Target, a nucleotidyltransferase: MKLSKEDIQKIKTVLELSPVDKAYIFGSYARGDADMDSDIDILLELDYSQHIGLAFVKIKNDLEDILKKPVDLLTEKSISKHISSFIKSDKKLIYER

Starting binder, an 84-residue helical minibinder: HTPEEEAAMWIKLYTLISMFDIDLFDIRNYVQHNHHLRRRYHHQLRIVRRKVKRLIRRLEREGFDEPAERARRAEAAIAAALAQ

Predicted starting complex, target first:
Amino acid sequence: MKLSKEDIQKIKTVLELSPVDKAYIFGSYARGDADMDSDIDILLELDYSQHIGLAFVKIKNDLEDILKKPVDLLTEKSISKHISSFIKSDKKLIYER
Amino acid sequence: HTPEEEAAMWIKLYTLISMFDIDLFDIRNYVQHNHHLRRRYHHQLRIVRRKVKRLIRRLEREGFDEPAERARRAEAAIAAALAQ
Repeated sequence: MKLSKEDIQKIKTVLELSPVDKAYIFGSYARGDADMDSDIDILLELDYSQHIGLAFVKIKNDLEDILKKPVDLLTEKSISKHISSFIKSDKKLIYER
Repeated sequence: HTPEEEAAMWIKLYTLISMFDIDLFDIRNYVQHNHHLRRRYHHQLRIVRRKVKRLIRRLEREGFDEPAERARRAEAAIAAALAQ
């Protein structure tokens, strides 16, 4: 299962209002092997030239509300050795400001 | 456990860590001067702490030892932040 065009447009609508430069999907939705219970995995490149504050939490909540699915939300700063190879091999750009 | 299964658990954990992450330092410094924002930040910390505790129970039950150890450190950090 992959994200629909409609889901990608919903993601873009949320991110356009946010201090986000780029966003990628990764994991099962990026590979196309997601099922109904799969979380949506999103990697953000935040615009740190703006005041971030609680914007990260708001983005996560807004994405979950509009997609009606759990969202795993990461930044490039939270990529660790435990997950870096999985993100690099799978990630697909879905939003660029 | 497969590497993919373990990576999924790490991703869930790092999502929760990012919700209270120190890279939001400017919000923490800012909230010390604003009573409403301090309350919102503490409310957020309590929510994330509950989610981290649930994740710890799952990680321990399913045998993901290294993610569980990291999650316990995250829970302790949230508890310390709430005590300030």

The site ran from a target helix carrying Gly53, Leu54, Phe56 and Val57, across the strand at Asp72 to Leu74, to a patch around Ile83 and Phe86. The binder laid its first helix along this surface, with a little help from its second. Every structure and binding effect described here was predicted by computation, not measured. Each mutant was made from the best design so far and compared with it, and all swaps were in the binder.

The first swap was Asp23→Leu, at a first-helix position with no stable target contact. The predicted effect was positive, and Leu23 was kept. It grazed target Gly53, Leu54 and Val57, while binder Ile22 settled against target Ile52 and Gly53. A leucine probably suited this nonpolar patch better than a carboxylate did.

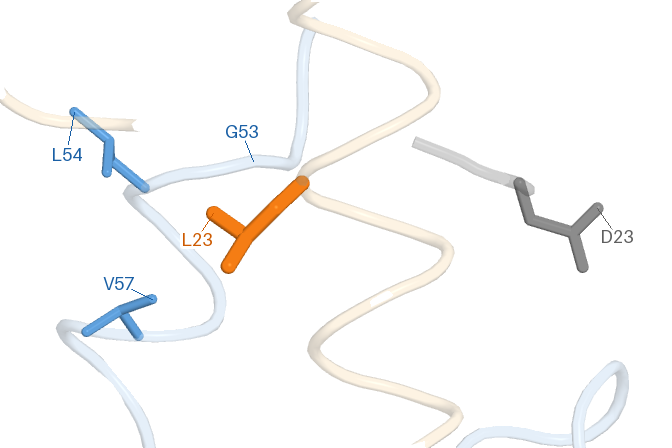
Asp23→Leu near target Gly53, Leu54 and Val57, with the old binder overlaid on the new pose, the old side chain gray, the new one orange and target residues blue. Dashes in these pictures mark polar contacts in a single prediction; the text goes by what most predictions agree on, which may be fewer bonds.

Tyr14→Glu replaced a ring that rested on target Ser80 and Ile83. The modelled interface was about as good as before, and tyrosine stayed. Glutamate reached both residues and hydrogen-bonded to Ser80, perhaps making up for the lost ring.

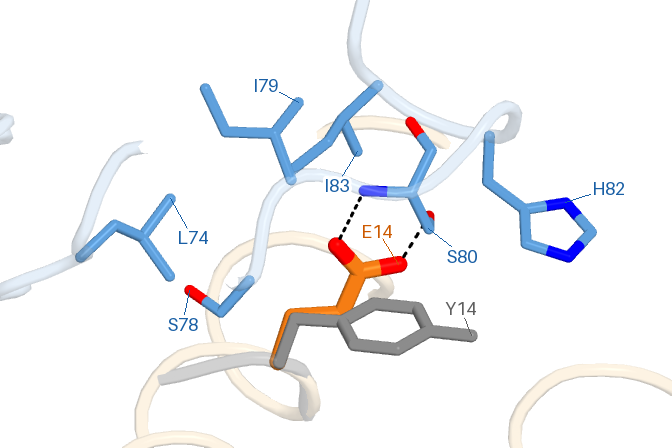
Tyr14→Glu beside target Ser80, His82 and Ile83.

The next mutant paired Glu4→Pro with Met19→Arg. Glu4 had no steady partner, whereas Met19 lay against target Phe56 and Val57. The predicted effect was strongly negative. Arg19 retained those neighbours but brought its positive charge close to target Lys60. Repulsion is a plausible cause, though the proline may also have disturbed the start of the helix.

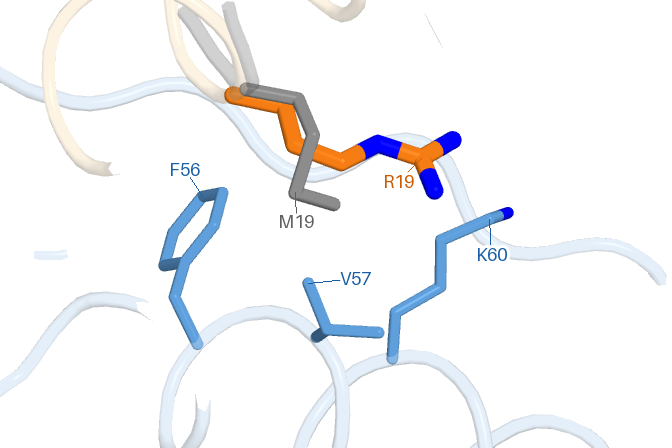
Met19→Arg with target Phe56, Val57 and Lys60.

Tyr30→Phe and Arg40→Leu changed residues that touched target His51 and Leu54, respectively. The modelled interface deteriorated. Phe30 still met His51, but Leu40, on the second helix, no longer reached the target. Losing arginine's reach may have mattered, although the missing tyrosine hydroxyl could not be ruled out.

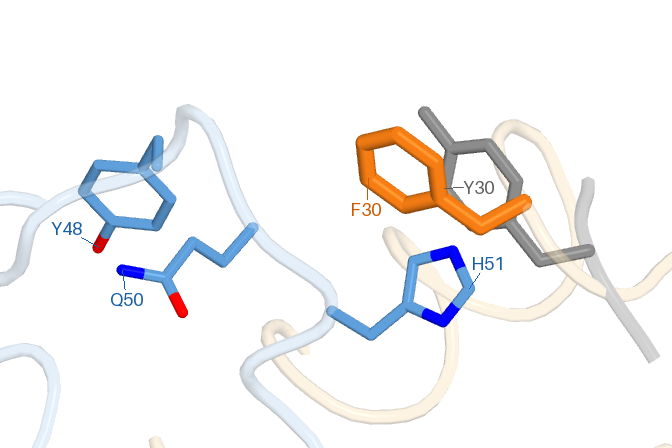
Tyr30→Phe near target Tyr48, Gln50 and His51.

Near the binder's N-terminus, Pro3→Leu altered a residue that only brushed target Phe86. The predicted effect was neutral, and the swap was not kept. Leucine made the same glancing contact, suggesting a peripheral position.

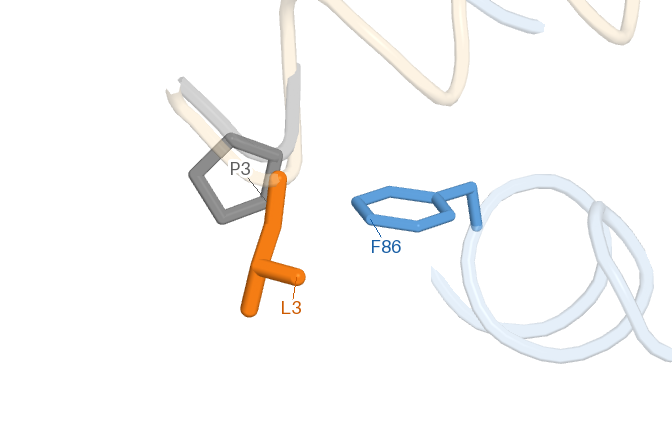
Pro3→Leu next to target Phe86.

Asp26→Ile came together with Arg40→Lys. Asp26 had hydrogen-bonded to the backbone of target Gly53, and Arg40 had leaned on target Leu54. Here the modelled interface deteriorated sharply. Ile26 touched Gly53 without the hydrogen bond, Lys40 hardly reached Leu54, and binder Ile22 lost hold of target Ile52 and Gly53. Either swap could have loosened this end of the interface.

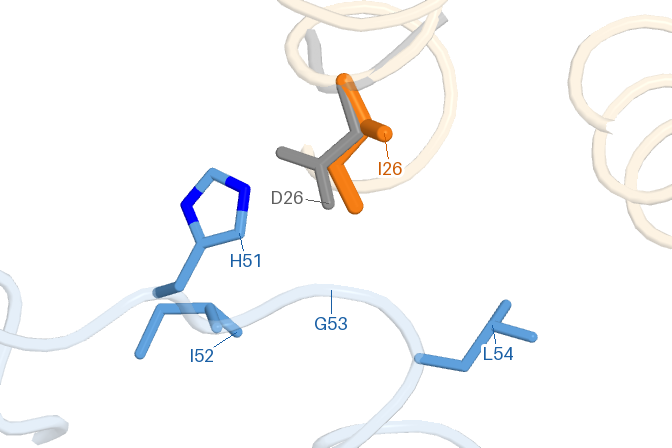
Asp26→Ile beside target His51, Ile52, Gly53 and Leu54.

Arg39→His changed a second-helix residue with no lasting target contact. It made no real difference to the prediction and was left behind. Histidine also stayed clear of the target, and binder Tyr41 lost its hydrogen bond to the backbone of target Leu54 at no apparent cost.

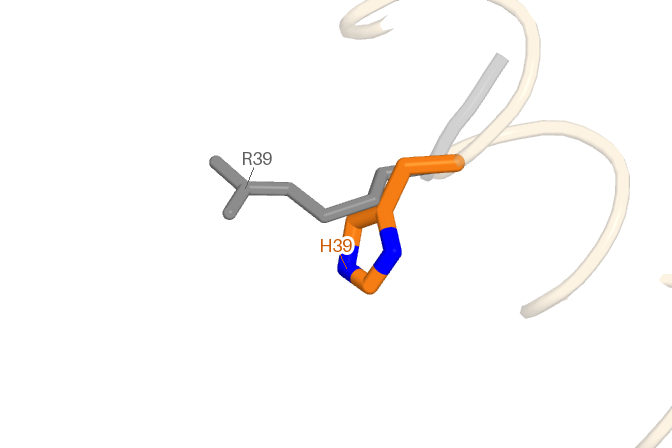
Arg39→His, with no target residue close enough to be drawn.

In the mutant carrying Ile11→Trp and Tyr14→Asn, the original isoleucine had sat among target Phe26, Asp72 and Ile83, and the tyrosine against Ser80 and Ile83. A large negative effect was predicted. Trp11 traded Asp72 for target Asp41 and Ile87, while Asn14 hydrogen-bonded to Ser80. The indole may have been too bulky for this spot, but neither swap was tested alone.

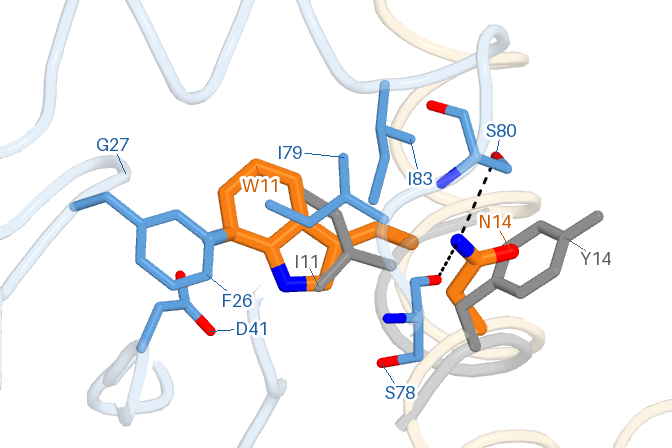
Ile11→Trp and Tyr14→Asn among target Phe26, Asp41, Ser80 and Ile83.

Tyr14→Ala cut the side chain lying on target Ser80 and Ile83 down to a methyl group. The modelled interface held level, and the swap was not adopted. Alanine lightly touched target Leu74, Ser78 and Ile83, and binder Thr15 gained contact with target Leu73 and Leu74. As with glutamate, the ring appeared dispensable.

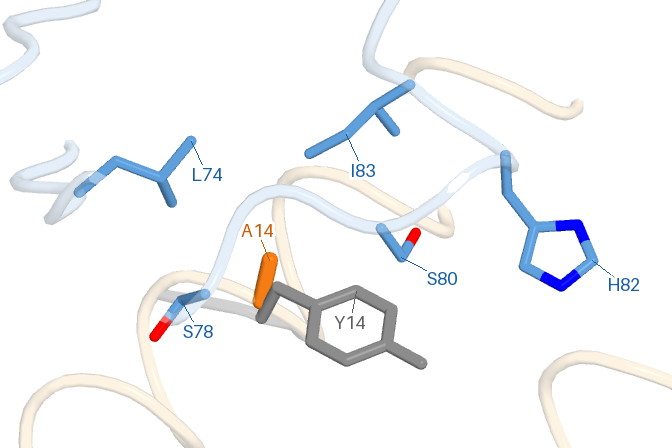
Tyr14→Ala with target Leu74, Ser78, Ser80 and Ile83.

Ile11→Arg and Ile17→Leu combined a residue in contact with target Phe26, Asp72 and Ile83 and another with no regular partner. The predicted effect was negative, even though Arg11 formed salt bridges with target Asp41 and Asp72. It lost Ile83, while Leu17 remained unengaged. If position 11 was responsible, the bridges probably did not repay the cost of putting a charge in a partly hydrophobic site.

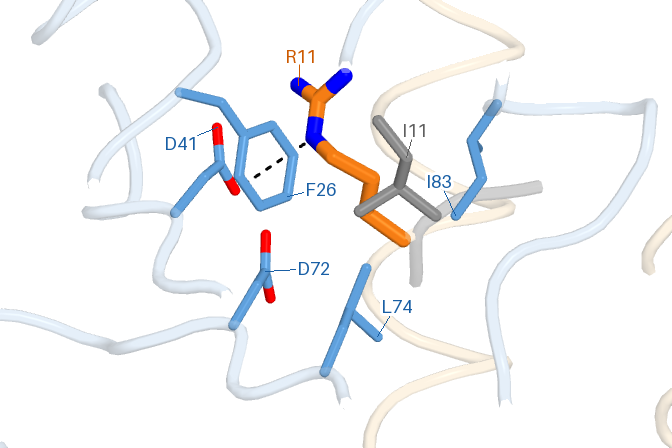
Ile11→Arg among target Phe26, Asp41, Asp72 and Ile83.

Next came Ala7→Val with Ala8→Arg. Ala7 had touched target Phe86, and Ala8 had made no consistent contact. The modelled interface improved, so both were carried forward. Val7 offered Phe86 a larger nonpolar side chain, and Arg8 formed salt bridges with target Asp41 and Asp72. This reached the acidic pair without giving up binder Ile11, although either swap might explain the gain.

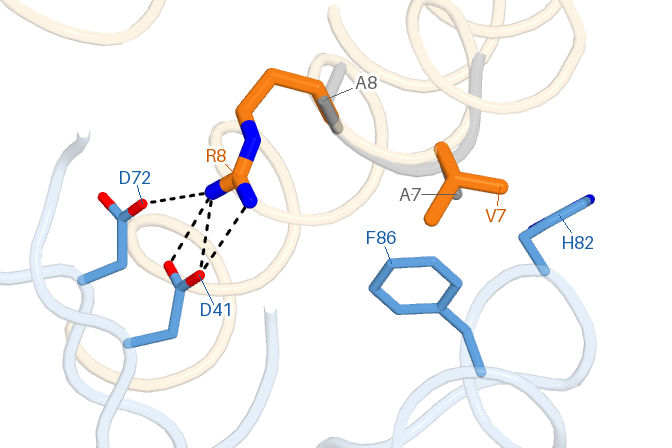
Ala7→Val and Ala8→Arg near target Asp41, Asp72, His82 and Phe86.

Ile22→Phe enlarged a side chain that lay against target Ile52, Gly53 and Phe56. Its predicted effect was positive, and it joined the best design so far. The ring retained Ile52 and Phe56 and extended to target Leu46, Tyr48 and Thr75. It seemed to fill a largely hydrophobic pocket that isoleucine had only partly occupied.

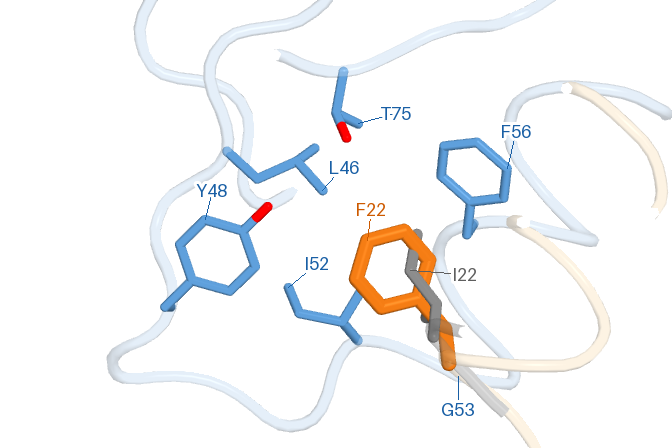
Ile22→Phe among target Leu46, Tyr48, Ile52, Phe56 and Thr75.

Ser18→Gly was tried with Leu23→Phe. Ser18 had touched target Phe56 and hydrogen-bonded to Ser78, while Leu23 had covered target Gly53, Leu54 and Val57. The result was a marked deterioration of the modelled interface. Gly18 lost serine's contacts, and Phe23 lost Gly53. Glycine could also have destabilised the helix, and the ring may have fitted poorly, but their contributions could not be separated.

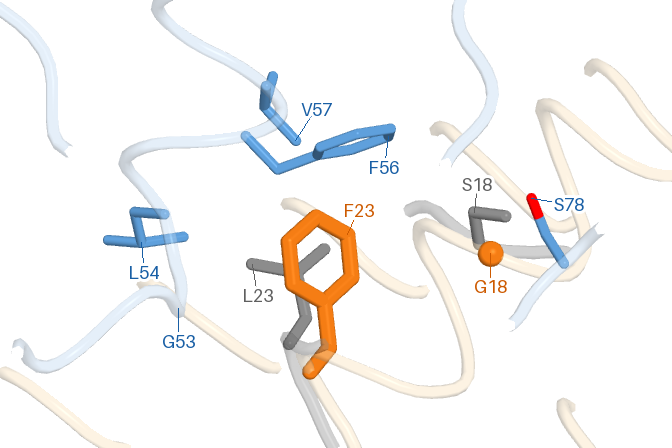
Ser18→Gly and Leu23→Phe with target Gly53, Leu54, Phe56, Val57 and Ser78.

Asp26→Tyr changed only the residue that hydrogen-bonded to the backbone of target Gly53. The predicted effect was negative and large. Tyrosine spread over target His51, Ile52 and Gly53 and bonded to the Ile52 backbone instead, while binder Leu23 came away from target Gly53 and Leu54. Together with the earlier isoleucine mutant, this suggested that aspartate's short reach and particular hydrogen bond mattered more than added surface.

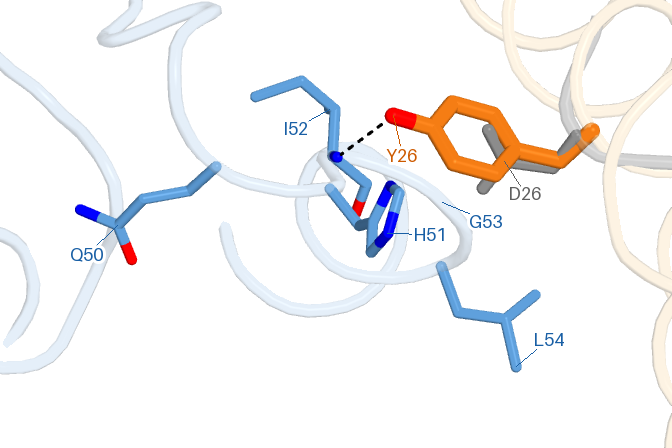
Asp26→Tyr beside target His51, Ile52, Gly53 and Leu54.

Phe22→Lys replaced the ring lodged among target Leu46, Tyr48, Ile52, Phe56 and Thr75. With this swap, the modelled interface deteriorated. Lysine kept most of those neighbours and hydrogen-bonded to Thr75, but lost Tyr48. A flexible, charged chain was probably a poorer match for the pocket.

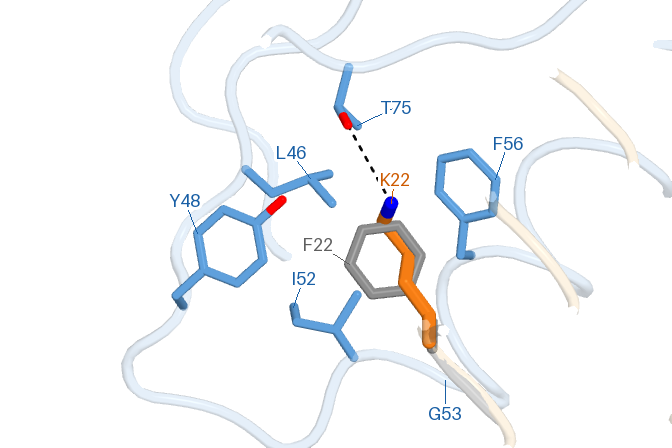
Phe22→Lys among target Leu46, Tyr48, Ile52, Phe56 and Thr75.

Lys12→Gly removed a side chain that formed a salt bridge with target Asp39. The predicted effect was negligible, and lysine stayed. Glycine merely skimmed target Asp72, and binder Ile11 lost touch with target Phe86. The bridge apparently contributed little, perhaps because water competed for both charges.

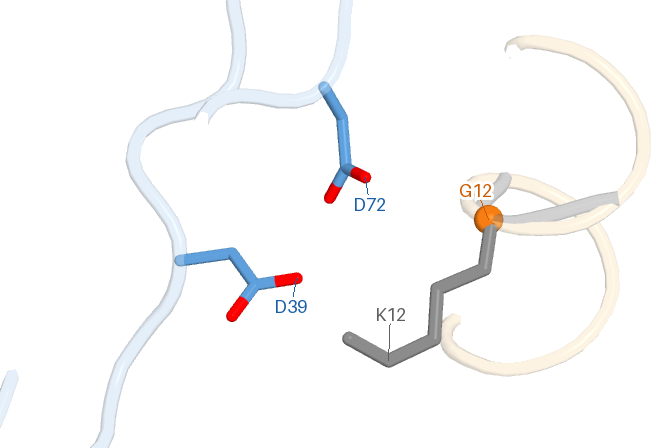
Lys12→Gly near target Asp39 and Asp72.

The best design overall carried Ala7→Val, Ala8→Arg, Ile22→Phe and Asp23→Leu. Its interface was modelled with confidence and was greatly improved over the start.

Final sequence: HTPEEEVRMWIKLYTLISMFDFLLFDIRNYVQHNHHLRRRYHHQLRIVRRKVKRLIRRLEREGFDEPAERARRAEAAIAAALAQ

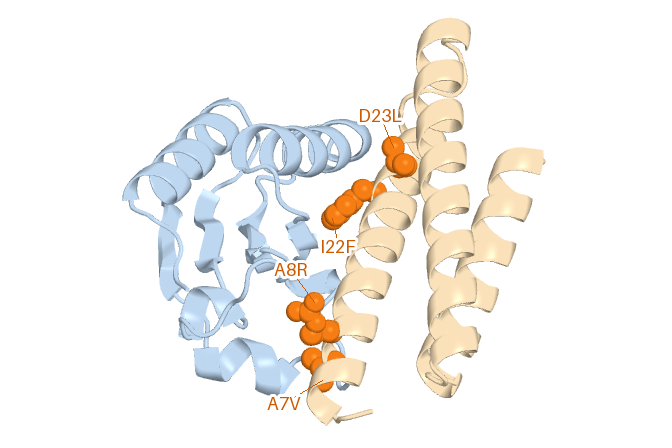
The whole final complex, with the target pale blue, the binder pale orange and the side chains that differ from the start as orange spheres.

Against this target, the predictions favored a first helix with a well-fitted hydrophobic face: Phe22 in the pocket by target Tyr48 and Phe56, Leu23 and Met19 on the target helix around Val57, and a medium-sized Ile11 against target Phe26 and Ile83. They also appeared to favor short polar side chains at binder positions 26 and 18, bonding to the target's Gly53 backbone and Ser78. Binder Val7 and Arg8 helped as a pair, though the Arg8 salt bridges did not persist in the final model.

Binder positions 3, 12, 14 and 39 tolerated the swaps tried. The clearest things to avoid in these predictions were lysine at 22 and tyrosine at 26. Paired mutants also cast doubt on positive charge at 11 or 19, large rings at 11 or 23, glycine at 18 and replacing Arg40.